Scientist: The target is an archaeal tetratricopeptide repeat protein: MEQENHPLDGDLELKAREARVYVIAGEGYLKERWYSQADSCFYNALLLQPDNLDANLGIGQIHLESRAYAKAAERFQKALDLNPEHTRAQKCYTLAMELNAESKDDHTSSIRRIYEADVSEKTVN
The starting binder is an antibody Fv: VH: QVQLLESGAVLARPGTSVKISCKASGFIYRGDQVHWVKQRPGQGLEWIGGNNLDSGETMYDPKFQGRVTITADTSTSTVFMELSSLRSEDTAVYYCARLPLFSLQYWGQGTLVTVSS VL: DIQMTQSPSSLSASVGDRVTITCKASQDVSNYLSWYQQKPEKAPKSLIYYASYLADGVPSRFSGSGSGTDYTLTISSLQPEDFATYYCLQTGPGSWTFGGGTKVEIK
Where does it sit?

Colleague: On a mostly helical surface of the target, running from Arg17 past Tyr22 and Tyr29 to Asn44. I use H: and L: for the antibody's heavy and light chains, each numbered sequentially; unprefixed residues are the target's. At the start, H:Arg30 forms a salt bridge with Asp39, CDR-H3 lies against Tyr22, and light-chain tyrosines cover Val21 and Ala25. Every structure and effect here is computed, not measured.

Scientist: Any predicted binding penalty from L:Ser30Lys + L:Tyr32Phe?

Colleague: None; it's a predicted bonus, and this design becomes the template. In CDR-L1, the serine has no consistent contact, while the lysine forms a salt bridge with Glu32. The pose shifts, and L:Phe32 meets Gly28, Tyr29, Glu32 and Trp34, where the tyrosine met Ala25 and Tyr29. Charge pairing and aromatic packing may both help, but this design can't separate them.

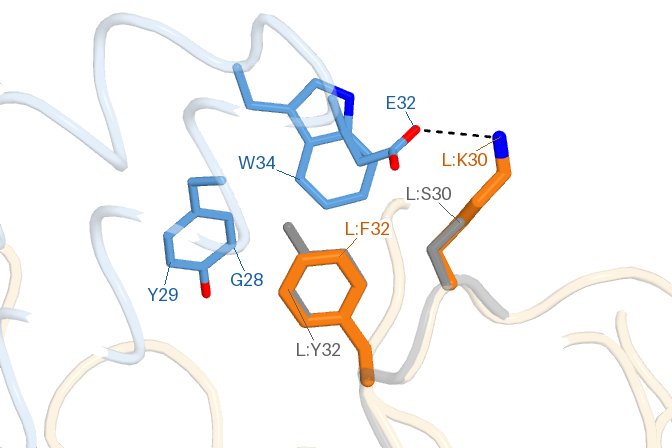
L:Ser30Lys + L:Tyr32Phe near Gly28, Tyr29, Glu32 and Trp34, with the old binder laid onto the new pose, old side chains gray, new ones orange and target residues blue. Each close-up shows one of several predicted models, with close polar atoms joined by dashes; some don't hold up in repeat predictions, and the text doesn't count them.

Scientist: H:Leu101Phe: good idea or bad idea for binding?

Colleague: Neither, really. Predicted binding holds steady, and the template stays. This CDR-H3 leucine has no stable contact in the current pose. The ring reaches Val21 and Tyr29, but touching more of the target brings no clear benefit.

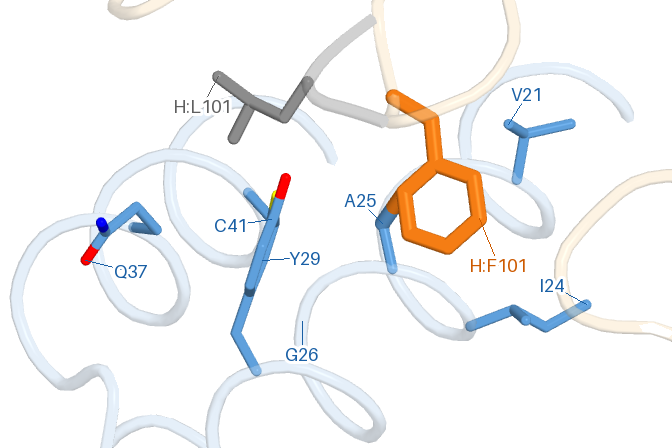
H:Leu101Phe with target Val21, Ala25, Tyr29 and their neighbors.

Scientist: Is L:Gly92Leu something I'd regret ordering?

Colleague: No, it improves predicted binding and joins the template. The CDR-L3 glycine only grazes Trp34, whereas leucine rests against it. Covering that large ring with a nonpolar side chain probably outweighs H:Phe27 losing touch with His6 and Pro7.

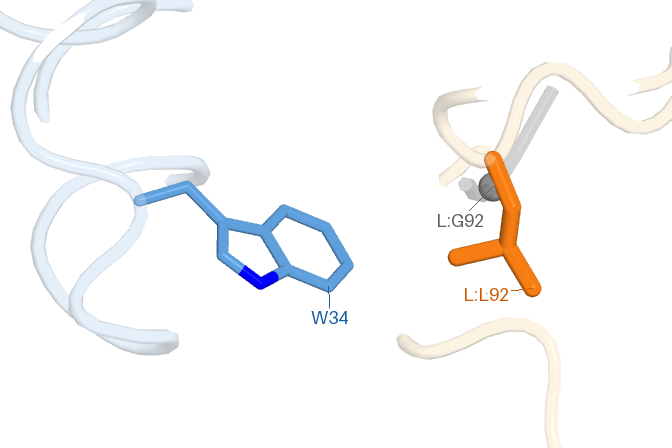
L:Gly92Leu beside target Trp34.

Scientist: Does L:Phe32Leu + L:Tyr50Ser carry a penalty?

Colleague: Yes, a large predicted one, so the template stays. L:Phe32 normally touches Gly28, Tyr29 and Trp34, while L:Tyr50 in CDR-L2 covers Ile24 and Gly28. Glycine leaves room for flat rings to approach a helix, so losing both may remove a snug fit. The new design has no reliable pose, though, so its contacts can't be read.

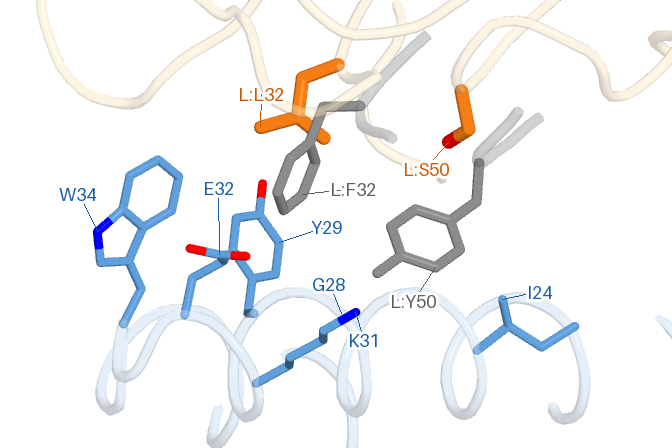
L:Phe32Leu + L:Tyr50Ser around target Ile24, Gly28, Tyr29 and Trp34.

Scientist: Good idea or bad idea: H:Arg30Leu + H:Leu101Arg?

Colleague: Bad idea; predicted binding drops sharply, and neither edit is kept. In CDR-H1, H:Arg30 pairs with Asp39, touches Ser40 and Tyr43, and has a backbone hydrogen bond with Asn44. Leucine merely brushes Asn44 and Leu47. H:Leu101, which in this template meets Tyr29 and Cys41, becomes an arginine that skims Tyr22 and Ala25. Either loss could be responsible.

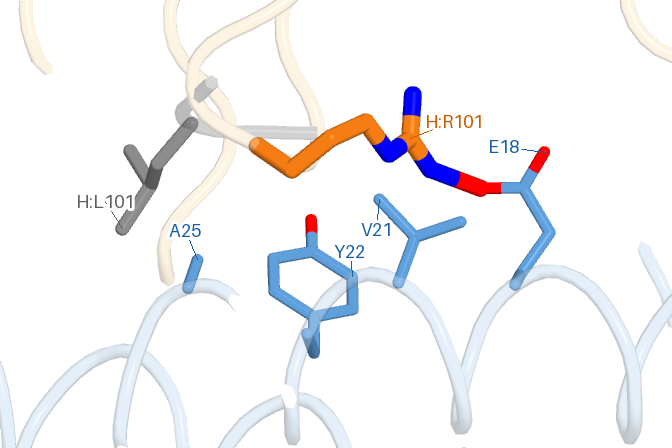
H:Leu101Arg near target Glu18, Val21, Tyr22 and Ala25, with the old binder laid onto the new pose.

Scientist: Would I regret H:Arg30Tyr?

Colleague: Probably; predicted binding gets worse, so arginine stays. Tyrosine keeps Ser40, Tyr43 and the Asn44 hydrogen bond, and adds Leu47, but can't form the Asp39 salt bridge. The pose also shifts, breaking the bridge between L:Asp56 and Arg17. Extra packing seems a poor substitute for charge here.

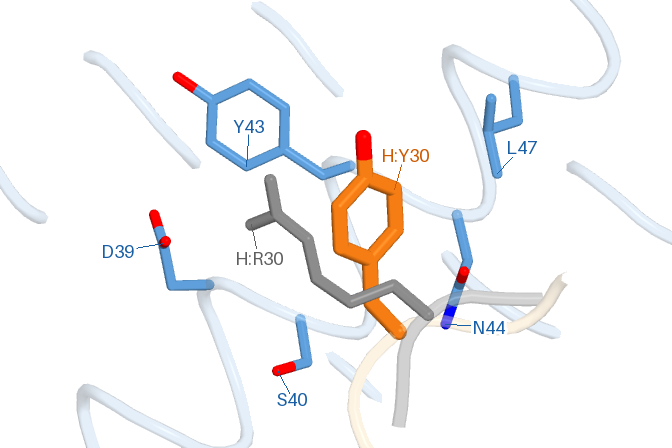
H:Arg30Tyr among target Asp39, Ser40, Tyr43, Asn44 and Leu47.

Scientist: Any penalty from H:Leu101Trp + L:Lys30Tyr?

Colleague: Yes, a heavy predicted penalty, and both are dropped. Tryptophan keeps the leucine's contacts with Tyr29 and Cys41 and adds Gln37. Tyrosine touches Glu32 and Trp34 but gives up the lysine's salt bridge. The lost charge is a plausible cause, though the bulky tryptophan may contribute.

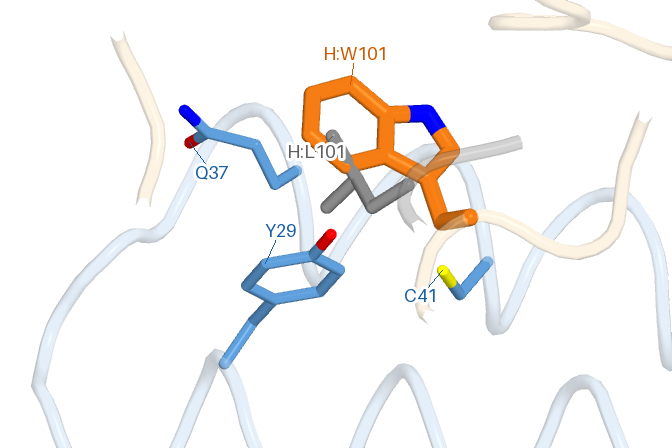
H:Leu101Trp with target Tyr29, Gln37 and Cys41.

Scientist: Is H:Tyr29Arg + L:Tyr50Gln a good idea or a bad one?

Colleague: Bad; predicted affinity falls steeply, and the template is unchanged. H:Tyr29 in CDR-H1 sits against Tyr22, Asn44 and Leu48. Arginine keeps only Leu48 of those, while gaining a salt bridge with Glu18. Glutamine keeps Ile24 but loses Gly28. The new bridge apparently can't make up for replacing both rings with flexible polar chains.

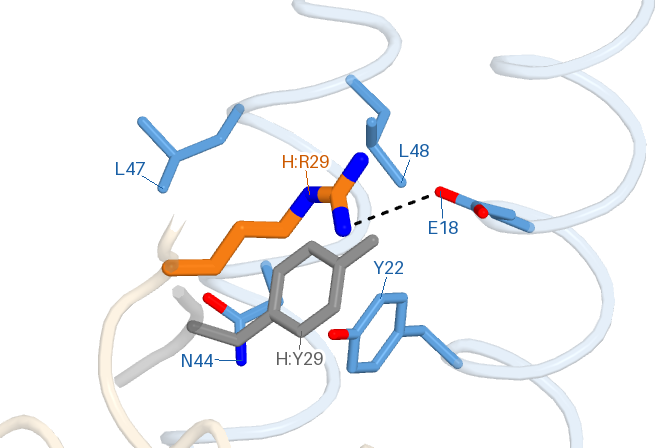
H:Tyr29Arg near target Glu18, Tyr22, Asn44 and Leu48.

Scientist: Would I be sorry to order L:Pro93Asn?

Colleague: Probably; modelled binding weakens, so proline stays. Both residues touch Trp34, so the local contact doesn't explain it. The pose moves, and the heavy chain gains Glu18 but loses Leu48 and Ser40. Proline's rigidity may help hold CDR-L3 in shape.

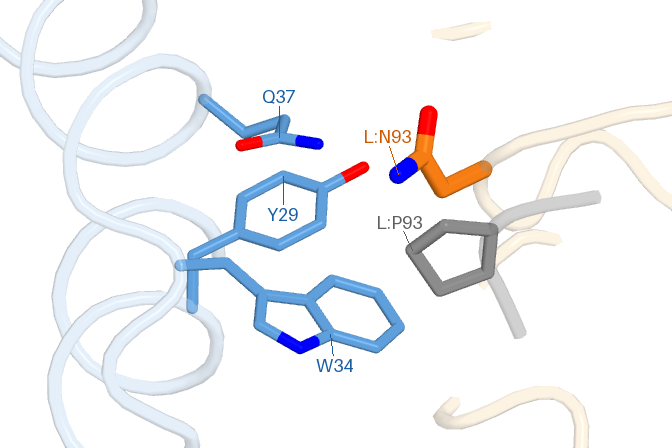
L:Pro93Asn with target Tyr29, Trp34 and Gln37.

Scientist: Is there a penalty for L:Lys30Tyr alone?

Colleague: Yes, a predicted penalty, so lysine stays. Tyrosine again reaches Trp34 at the price of the Glu32 salt bridge, and the pose shifts. That points to the charge mattering. The drop is smaller than with H:Leu101Trp included, suggesting the tryptophan adds its own cost in that pair.

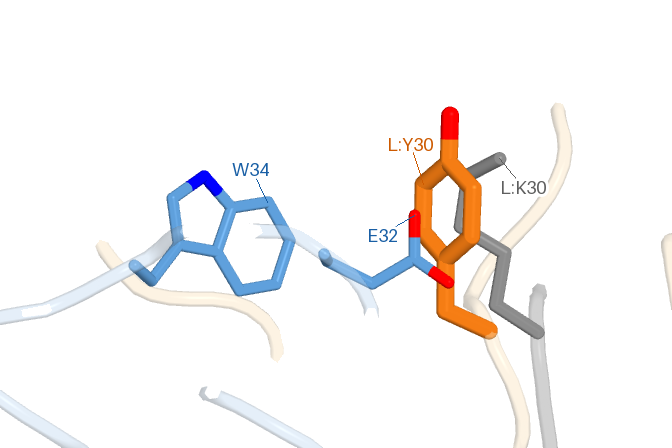
L:Lys30Tyr beside target Glu32 and Trp34.

Scientist: H:Phe102Leu: good or bad for binding?

Colleague: Neither; computed binding is about level, and the template stands. The CDR-H3 phenylalanine contacts Ile24, Ala25 and Tyr29. Leucine keeps the last two, and H:Phe27 regains His6 and Pro7. The ring looks dispensable here.

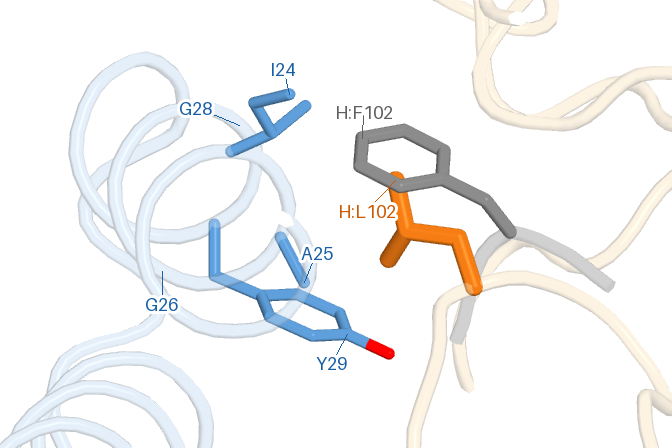
H:Phe102Leu with target Ile24, Ala25, Gly28 and Tyr29.

Scientist: Is H:Phe102Pro an order I'd regret?

Colleague: No, predicted binding improves, and proline enters the template. It retains only Ala25 from the phenylalanine's contacts, while H:Phe27 picks up Leu47. Contacts alone hardly explain the gain. Proline restricts the backbone and may steady the loop in a shape that fits.

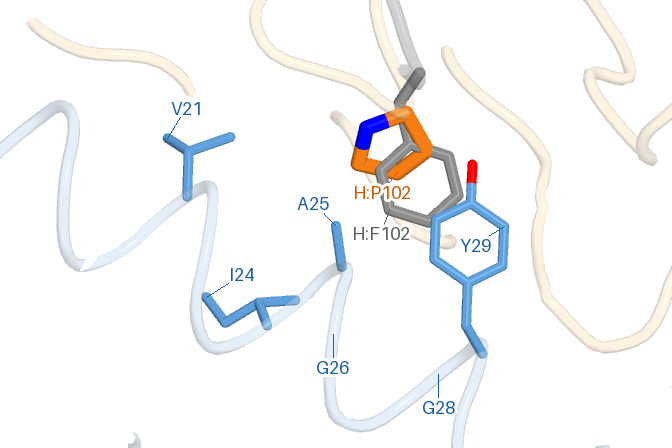
H:Phe102Pro near target Val21, Ile24, Ala25 and Tyr29.

Scientist: Any cost to L:Asp56Trp?

Colleague: None predicted, and no bonus either, so aspartate stays. This CDR-L2 residue forms a salt bridge with Arg17. Tryptophan keeps the contact without the charge, and H:Tyr29 loses a hydrogen bond to Glu18. Perhaps a ring against arginine compensates, or this bridge contributes little.

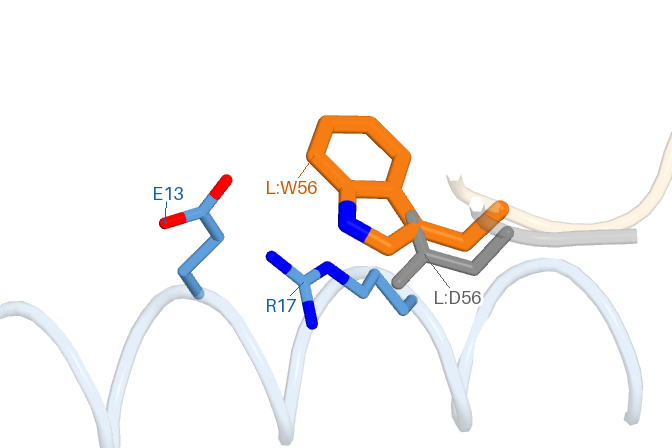
L:Asp56Trp with target Glu13 and Arg17.

Scientist: What about H:Phe27Leu + L:Tyr50Arg, good idea or bad?

Colleague: Bad; expected binding is far weaker, and neither is carried forward. In CDR-H1, leucine loses the phenylalanine's contact with Leu47. Arginine keeps Ile24 but leaves Gly28, as glutamine does. Every replacement of L:Tyr50 so far fares badly, which suggests the ring matters, but each comes with a second edit.

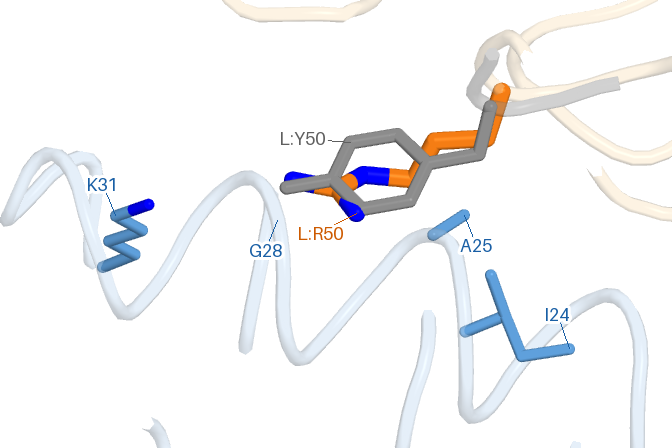
L:Tyr50Arg near target Ile24, Ala25, Gly28 and Lys31.

Scientist: Would I regret ordering H:Leu99Phe + L:Trp96Ala?

Colleague: No, the pair improves predicted binding and joins the template. Neither original residue, in CDR-H3 and CDR-L3 respectively, has a consistent target contact. The alanine has none either, and the phenylalanine only brushes Tyr29. Nearby, H:Pro100 trades packing against Val21 and Tyr22 for a backbone hydrogen bond with Tyr22, and H:Leu101 gains Cys41. The benefit is probably indirect, through loop repacking, and can't be assigned to either edit.

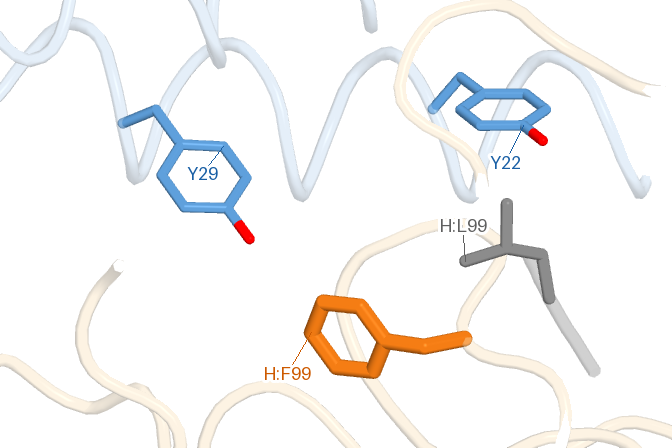
H:Leu99Phe with target Tyr22 and Tyr29.

Scientist: Any binding penalty from L:Lys30Asp?

Colleague: Yes, a large predicted one, so lysine remains. Aspartate puts a negative charge beside Glu32, probably turning attraction into repulsion, and H:Pro100 loses its hydrogen bond with Tyr22. The pattern fits the charge: positive lysine does best, neutral tyrosine costs something, and negative aspartate costs a lot.

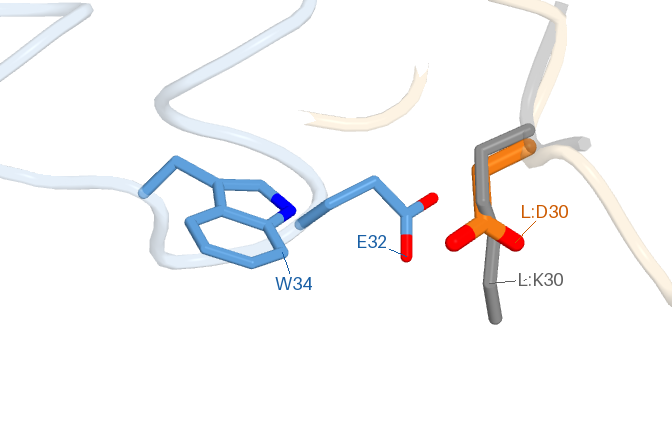
L:Lys30Asp beside target Glu32 and Trp34.

Scientist: Which design is best overall?

Colleague: The one carrying L:Ser30Lys + L:Tyr32Phe + L:Gly92Leu + H:Phe102Pro + H:Leu99Phe + L:Trp96Ala. It is predicted to bind far better than the start, with a confidently modelled interface. Its sequence is: VH: QVQLLESGAVLARPGTSVKISCKASGFIYRGDQVHWVKQRPGQGLEWIGGNNLDSGETMYDPKFQGRVTITADTSTSTVFMELSSLRSEDTAVYYCARFPLPSLQYWGQGTLVTVSS VL: DIQMTQSPSSLSASVGDRVTITCKASQDVKNFLSWYQQKPEKAPKSLIYYASYLADGVPSRFSGSGSGTDYTLTISSLQPEDFATYYCLQTLPGSATFGGGTKVEIK

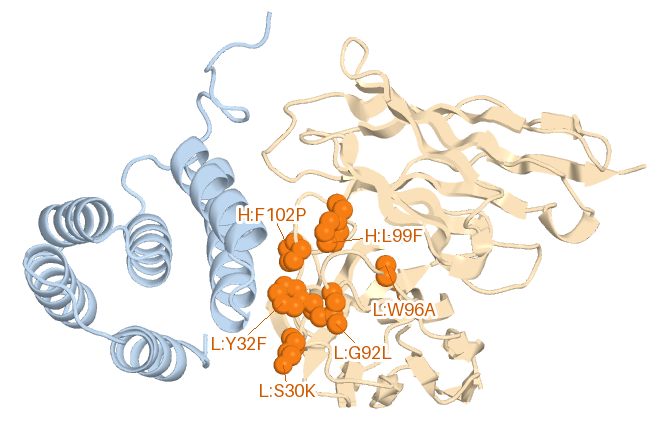
The whole final complex, with the target pale blue, the binder pale orange and side chains that differ from the start as orange spheres.

Scientist: So what does this target want from a binder?

Colleague: The predictions favor positive partners for two of its acids: L:Lys30 at Glu32 and H:Arg30 at Asp39. Trp34 suits nonpolar company from L:Leu92, L:Pro93 and L:Phe32. They also favor keeping the rings of L:Phe32 and L:Tyr50 over Gly28, and of H:Phe27 and H:Tyr29 around Leu47, though that evidence comes from paired edits. In CDR-H3, compact H:Pro102 suits Ala25, and extra bulk at H:Leu101 earns nothing. H:Phe99 and L:Ala96 are supported as a pair, while L:Asp56 tolerates tryptophan.

They argue against an acid near Glu32, trading either key salt bridge for more packing, replacing those rings with small or polar side chains, and swapping L:Pro93 for asparagine.